User: The target is DNA-directed RNA polymerase subunit Rpo8 from Sulfolobaceae.

Target sequence: MMQGTCKISSIEKGALKNLYVVKMDCDNDLKIEFDITKELSIFSKDEEVTFIISREKPEYSEKDFCAHGYLFLERQQEDGSFIDEISLYGLIVKILSKNGLINSKLFKMMDHVYYCVKKKA

Starting minibinder: SDEEEVKRELQKILEENVDEIENMVSKKAAKAIAKGDEKKVKKIKKEAKKEVKKELKKELKKKGVDSKDADDVIDFFVDVVVGAFFRDFLEENQ

The predicted pose of the binder on its target:
């Protein structure tokens, strides 16, 4: 399980009419961007949220964004950092981190994972 | 065991060809967006899956990996990859 606190830095229109890309700056220089639809968009710029990435289904409320899929790609960048990608079957999550989700041995390639972004209580 | 070998080789193929595969799927997605019709979007997504599957089988053949009995594993990878890059979120995919 991987979790942390993030601040939403931007919400931008995606290529699809109802698709938005949420970008977040998180603990430990971690950066996350993920797709969301207009119907599921419950977030605002500068909002503080928590994220969870887990093989086990986490507890969540109807006010949270939660989906599941597969961690299908990890690439190392020239500066030594990693980008991990999770397929949510029509949406994507991209995670920039120092140690990488697979490289750090927290997850394995093609693990089934839950991705949740929880609003602050 | 044979399935695990196919999985390992597919992971390598994906890593080596991700930009090409993403471009292939994104072109289909752009075409689907232009149509706006849900039925046509589903058809174009199915075409994208067929193209990705063809590319993965081609790369497996180059590596000498027998894919004859591995369609289920290949289809799984195709669904995951197209699901990531087509970015069409439909409720039936949850």
């Amino acid at each position: 399980m991987m979790q942390g606190t993030c601040k939403i830095s931007s919400i931008e229109k995606g290529a699809l009419k109802n698709l938005y890309v949420v970008k977040m700056d998180c603990d430990n220089d971690l950066k996350i961007e993920f797709d969301i639809t207009k119907e599921l968009s419950i977030f605002s710029k500068d909002e503080e949220v928590t994220f969870i990435i887990s093989r086990e289904k986490p507890e969540y409320s109807e006010k949270d964004f939660c989906a599941h899929g597969y961690l299908f790609l990890e690439r190392q960048q020239e500066d030594g950092s990693f980008i991990d990608e999770i397929s949510l079957y029509g949406l994507i999550v991209k995670i920039l981190s120092k140690n990488g989700l697979i490289n750090s041995k927290l997850f394995k390639m093609m693990d089934h994972v839950y991705y949740c972004v929880k609003k602050k209580a | 065991s044979d399935e695990e070998e196919v999985k390992r080789e597919l992971q390598k193929i994906l890593e080596e060809n991700v930009d090409e595969i993403e471009n292939m799927v994104s072109k289909k997605a752009a075409k689907a967006i232009a149509k706006g019709d849900e039925k046509k979007v589903k058809k174009i997504k199915k075409e994208a899956k067929k193209e990705v599957k063809k590319e993965l089988k081609k790369e497996l053949k180059k590596k000498g990996v027998d894919s004859k009995d591995a369609d289920d594993v290949i289809d799984f990878f195709v669904d995951v990859v197209v699901g990531a890059f087509f970015r069409d979120f439909l409720e039936e995919n949850q």

All structures and effects discussed here are predicted, and none is measured.

The first round puts asparagine in place of binder Asp2, proline in place of Gly83 and isoleucine in place of Leu90. Only Gly83 has a steady contact, a backbone hydrogen bond with target Gly90. What's the verdict?

Expert: Favourable: predicted binding improves, making this the incumbent, the design that later mutations build on. Proline lacks an amide hydrogen, and the backbone bond disappears. The binder shifts, with Ile90 resting against target Leu16 and Glu22 gaining a salt bridge to target Arg75. The new fit may outweigh the loss, but no single mutation can take the credit.

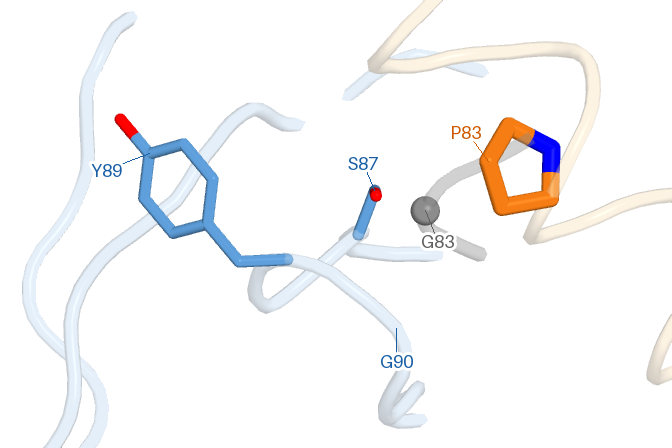
Proline in place of Gly83 near target Ser87, Tyr89 and Gly90, with the old residue gray, the new orange and the target blue. Dashes in these pictures mark polar contacts in a single prediction; only those that persist from model to model count as bonds in the text.

User: Next come glycine in place of Val18, glutamine in place of Glu22 and phenylalanine in place of Glu91. Val18 touches target Leu73, Glu22 pairs with target Arg75, and Glu91 hydrogen-bonds to the target's loop backbone at Ala15 and Leu16. How does this compare?

Expert: It is predicted to fall far short of the incumbent, with no reliable binding arrangement. Glycine may loosen the helix, glutamine removes a charge, and phenylalanine's ring cannot replace those hydrogen bonds.

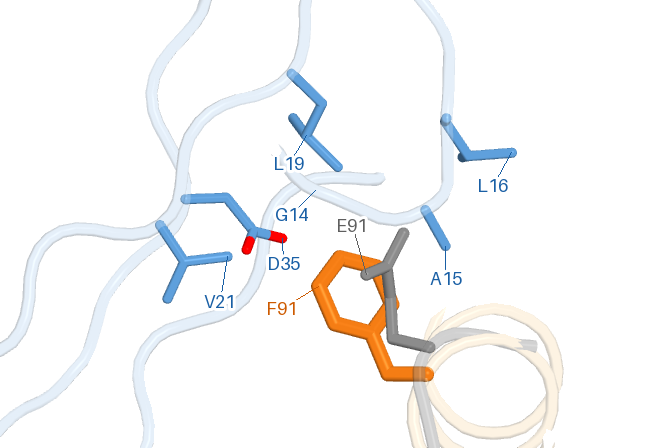
Phenylalanine in place of Glu91, with target Gly14, Ala15, Leu16 and Leu19.

User: Does asparagine in place of Glu22, a partner of target Arg75, damage the interface by itself?

Expert: Yes, modelled binding suffers greatly. Asn22 makes no lasting contact, and Arg87 and Glu91 lose their packing against target Leu16. The shorter, neutral side chain probably cannot hold the arginine.

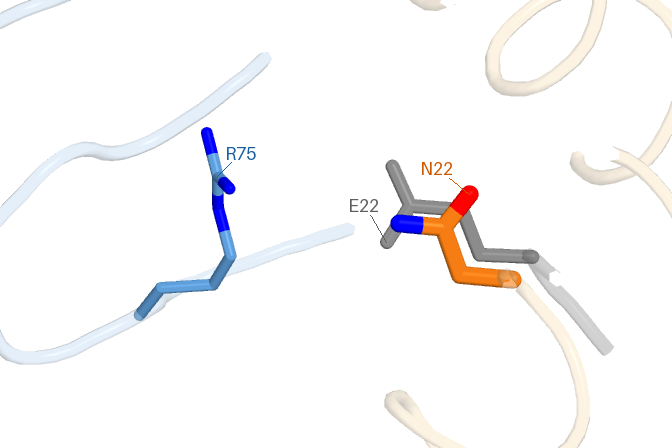
Asparagine in place of Glu22, with target Arg75.

User: Consider tyrosine in place of Asp19, glutamate in place of Phe77 and glutamine in place of Glu91. The originals meet the target's Arg75, Met110 and Ala15 loop, respectively. Is affinity lost or gained?

Expert: Much predicted affinity is lost, and the binder's placement becomes uncertain. Removing a salt bridge and putting charge against a methionine could both contribute.

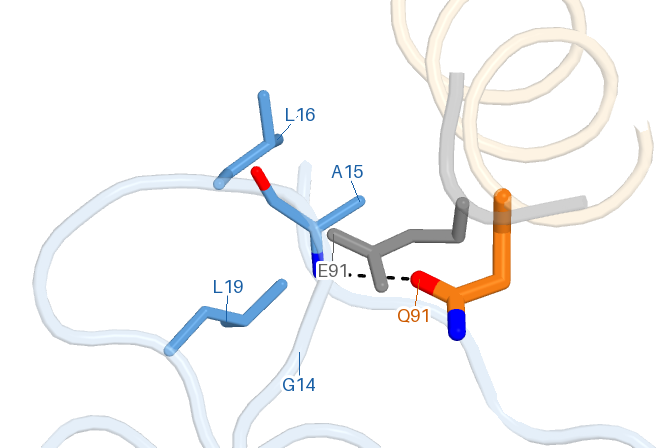
Glutamine in place of Glu91, with target Gly14, Ala15, Leu16 and Leu19.

User: What's the verdict on lysine in place of Glu38, alanine in place of Phe76 and aspartate in place of Glu92? Glu38 grazes target Lys17, Phe76 lies against target Tyr70 and Met110, and Glu92 pairs with target Lys94.

Expert: Unfavourable, with much weaker computed binding. Lys38 and Ala76 make no regular contact, and Asp92 only brushes target Lys94. Losing both aromatic packing and a salt bridge is a plausible cause.

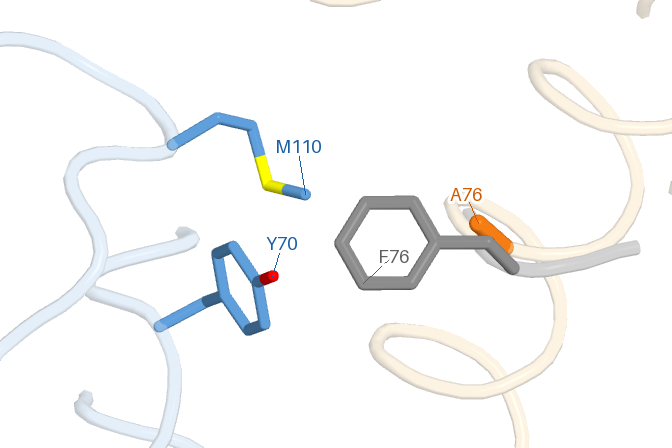
Alanine in place of Phe76, with target Tyr70 and Met110.

User: Binder Asp88 forms a salt bridge with target Lys94 but sits near the target's negatively charged Glu85. How does histidine in place of Asp88 compare?

Expert: Its predicted affinity falls far below the incumbent's. His88 touches both residues and hydrogen-bonds to target Glu85, but the salt bridge is gone. That attraction apparently matters more than relief from repulsion.

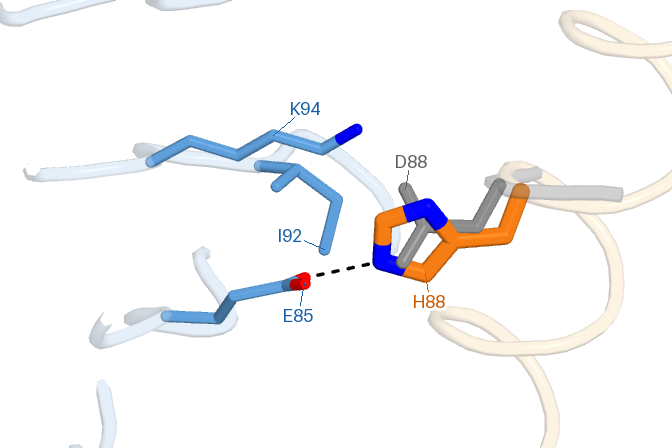
Histidine in place of Asp88, with target Glu85, Ile92 and Lys94.

User: This round has tyrosine in place of Asp19, aspartate in place of Glu38 and isoleucine in place of Gln94. Asp19 pairs with target Arg75, Glu38 skims target Lys17, and Gln94 touches target Ala15. Is the interface damaged?

Expert: Yes, binding is expected to suffer badly. None of the replacements keeps a steady contact. The missing salt bridge is a reasonable suspect, though its effect is not isolated.

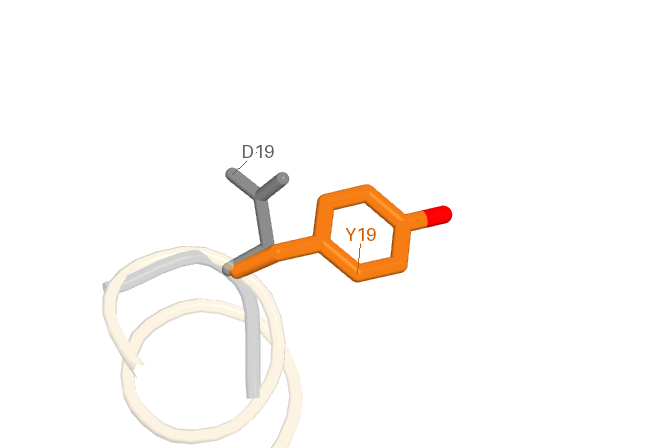
Tyrosine in place of Asp19, with the old binder laid onto the new pose.

User: Does glutamate in place of Gln11, which rests against target Met110 from the first helix, lose or gain affinity?

Expert: It gains predicted affinity and becomes the incumbent. Glu11 lies against both Met109 and Met110 of the target. The broader packing may help, since no salt bridge appears for the new charge.

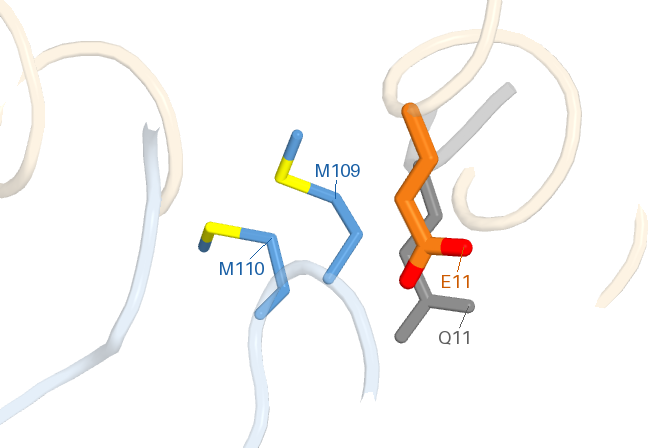
Glutamate in place of Gln11, with target Met109 and Met110.

User: What's the verdict on lysine in place of Glu3, glycine in place of Asp69 and glutamate in place of Asp88? Only Asp88 engages the target, at Lys94 beside Glu85.

Expert: Unfavourable, with weaker modelled binding. Glu88 keeps the salt bridge and leans on target Lys94, while Val81 loses touch with target Phe72. The contacts don't reveal which mutation is responsible.

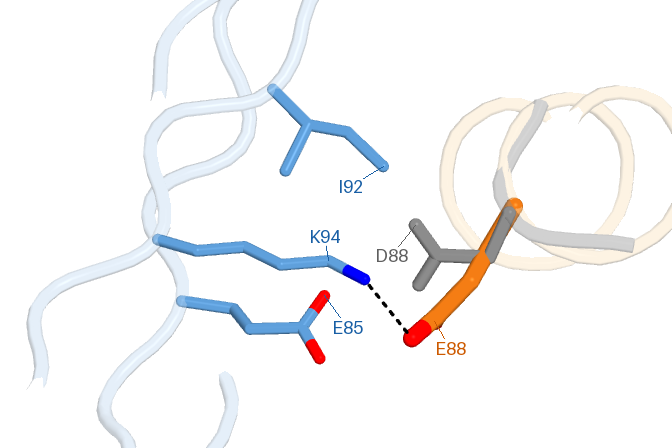
Glutamate in place of Asp88, with target Glu85, Ile92 and Lys94.

User: Glutamate in place of Asp88, the partner of target Lys94, now comes with isoleucine in place of Val41 and leucine in place of Ile44, both off the interface in the second helix. How does that compare?

Expert: It outperforms the incumbent in predicted binding, and all three mutations carry forward. Glu88 retains the salt bridge, and Arg87 no longer sits near the like charge of target Lys94. Reduced repulsion or altered internal packing might help. Glu88 also appears in the previous, losing round, so it cannot simply be credited.

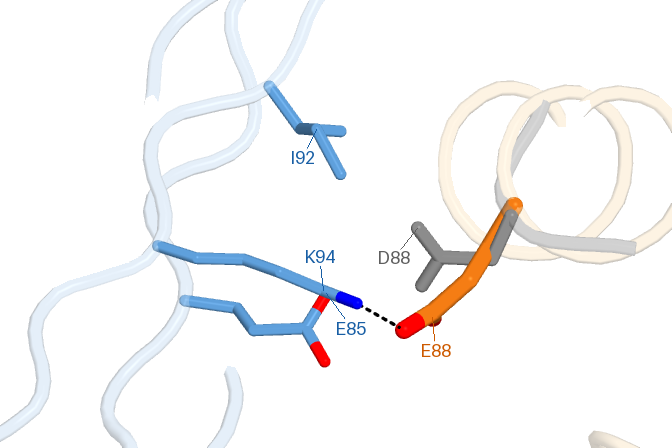
Glutamate in place of Asp88, beside target Glu85, Ile92 and Lys94.

User: Take glutamate in place of Asp19, isoleucine in place of Val80 and phenylalanine in place of Glu88. The old acids pair with target Arg75 and Lys94, and Val80 nestles among target Tyr70, Phe72, Tyr89 and Met110. Does affinity rise or fall?

Expert: Computed affinity falls steeply, and no dependable pose emerges. Phenylalanine cannot form a salt bridge, and isoleucine may crowd a snug site.

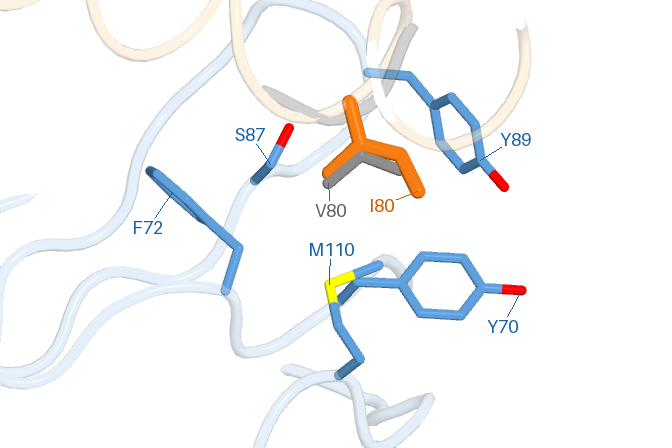
Isoleucine in place of Val80, with target Tyr70, Phe72, Ser87, Tyr89 and Met110.

User: What's the verdict on arginine in place of Phe77, tyrosine in place of Glu88 and valine in place of Glu91? The originals contact the target's Met110, Lys94 and Ala15 loop, respectively.

Expert: Very unfavourable for predicted binding, with no convincing docked structure. The likely costs are charge at a hydrophobic contact and the removal of two anchoring carboxylates.

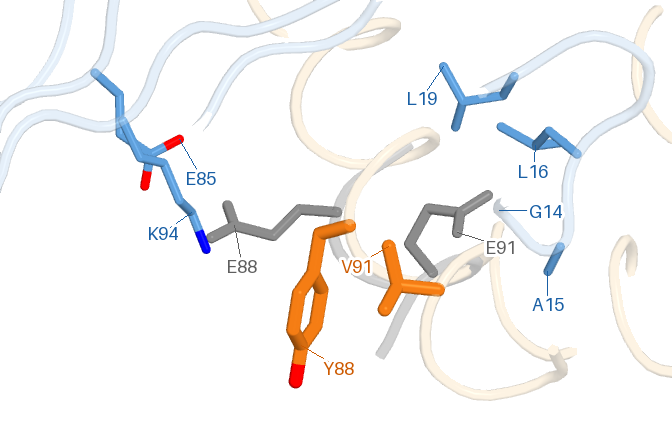
Valine in place of Glu91 and tyrosine in place of Glu88, overlaid on the earlier pose, with target Ala15, Leu16, Glu85 and Lys94.

User: How do phenylalanine in place of Leu14, valine in place of Phe76 and tryptophan in place of Glu91 compare? Leu14 grazes target Phe72 and Met109, Phe76 meets target Tyr70 and Met110, and Glu91 holds the target's Ala15 loop.

Expert: Together they fall far short in modelled affinity. Phe14 packs more fully, but Val76 scarcely reaches target Tyr70, and Trp91 touches target Gly14 and Val21 without the backbone hydrogen bonds. Added bulk seems unable to repay those losses.

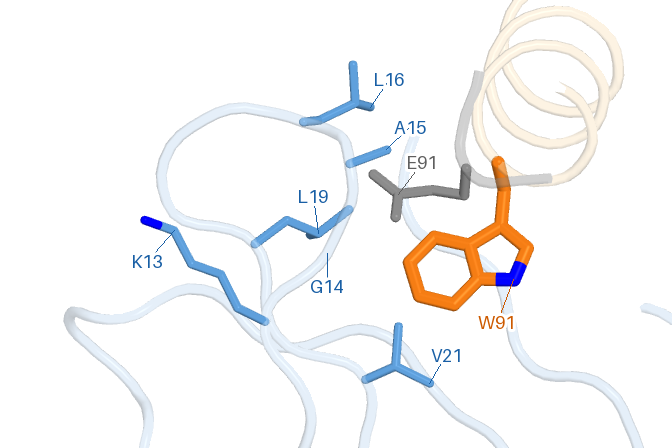
Tryptophan in place of Glu91, with target Gly14, Ala15, Leu16 and Val21.

User: Does tryptophan in place of Gln94, the binder's terminal residue against target Ala15, damage the interface?

Expert: Yes, predicted binding suffers severely. Trp94 still touches target Ala15, so the contacts leave this unexplained.

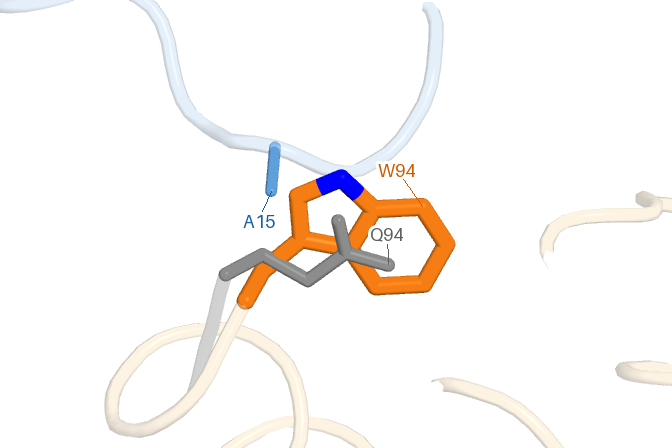
Tryptophan in place of Gln94, with target Ala15.

User: Now take aspartate in place of Glu22, threonine in place of Ala84 and glutamine in place of Phe85. Glu22 pairs with target Arg75, the other two touch target Phe72, and Phe85 also meets target Leu73. Is affinity lost or gained?

Expert: A large loss is predicted, although Asp22 keeps the salt bridge and Thr84 adds a hydrogen bond to target Ser87. Gln85 misses target Leu73, and Val80 loses its backbone bond to target Ser87. Polar groups may suit this largely hydrophobic patch poorly.

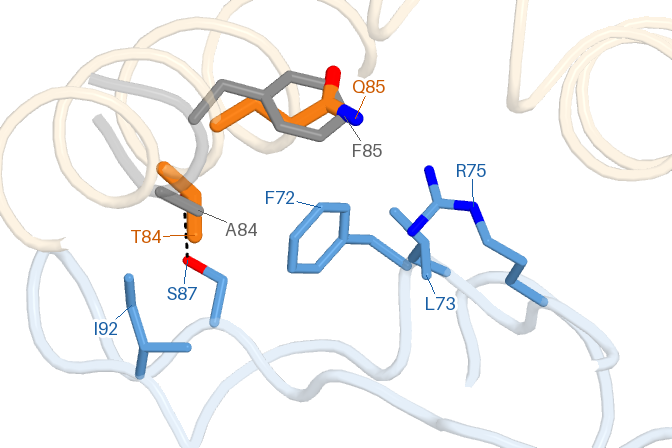
Threonine in place of Ala84 and glutamine in place of Phe85, with target Phe72, Leu73, Ser87 and Ile92.

User: What's the verdict on isoleucine in place of Ala84, alanine in place of Glu88 and aspartate in place of Glu91? The originals meet the target's Phe72, Lys94 and Ala15 loop, respectively.

Expert: Unfavourable, with far weaker expected binding and no trustworthy placement. Isoleucine may be too bulky, alanine gives up the salt bridge, and aspartate may not reach the loop.

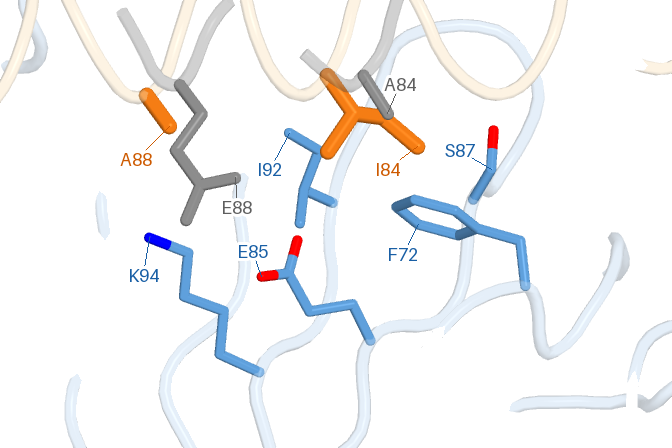
Isoleucine in place of Ala84 and alanine in place of Glu88, with target Phe72, Glu85, Ser87 and Lys94.

User: Which design is best overall, and what does this target want?

Expert: The round ten design, which also carries the mutations of rounds one and eight, is predicted to bind far better than the start.

Its sequence: SNEEEVKRELEKILEENVDEIENMVSKKAAKAIAKGDEKKIKKLKKEAKKEVKKELKKELKKKGVDSKDADDVIDFFVDVVVPAFFREFIEENQ

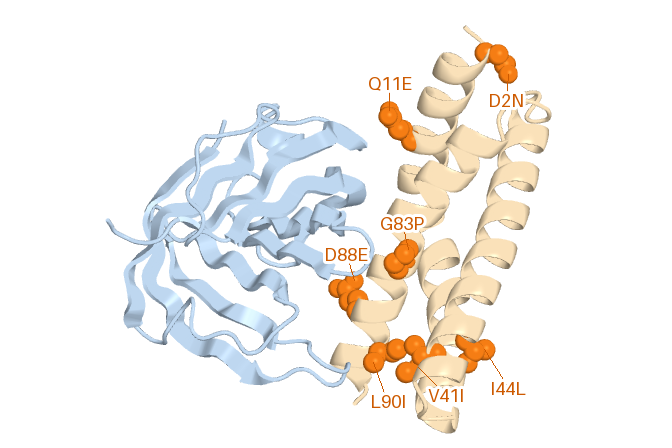
The whole final complex, with the target pale blue, the binder pale orange and side chains that differ from the start as orange spheres.

The predictions favour a hydrophobic face on the binder's third helix: aromatics at 76, 77 and 85 around compact Val80, Val81 and Ala84, covering target Tyr70, Phe72, Leu73 and Met110. Nearby, Ile90 meets target Leu16, and Arg87 pairs with target Asp35.

Around that face they favour acids: Asp19 and Glu22 for target Arg75, Glu88 and Glu92 for target Lys94, Glu91 for the target's backbone at Ala15 and Leu16, and Glu11 against target Met109 and Met110. Single mutations support the acids at 11, 22 and 88, while the other preferences rest on contacts or combined mutations.

They argue against neutralising those acids, shrinking the aromatics or making them polar, enlarging Val80 or Ala84, and ending the binder with tryptophan.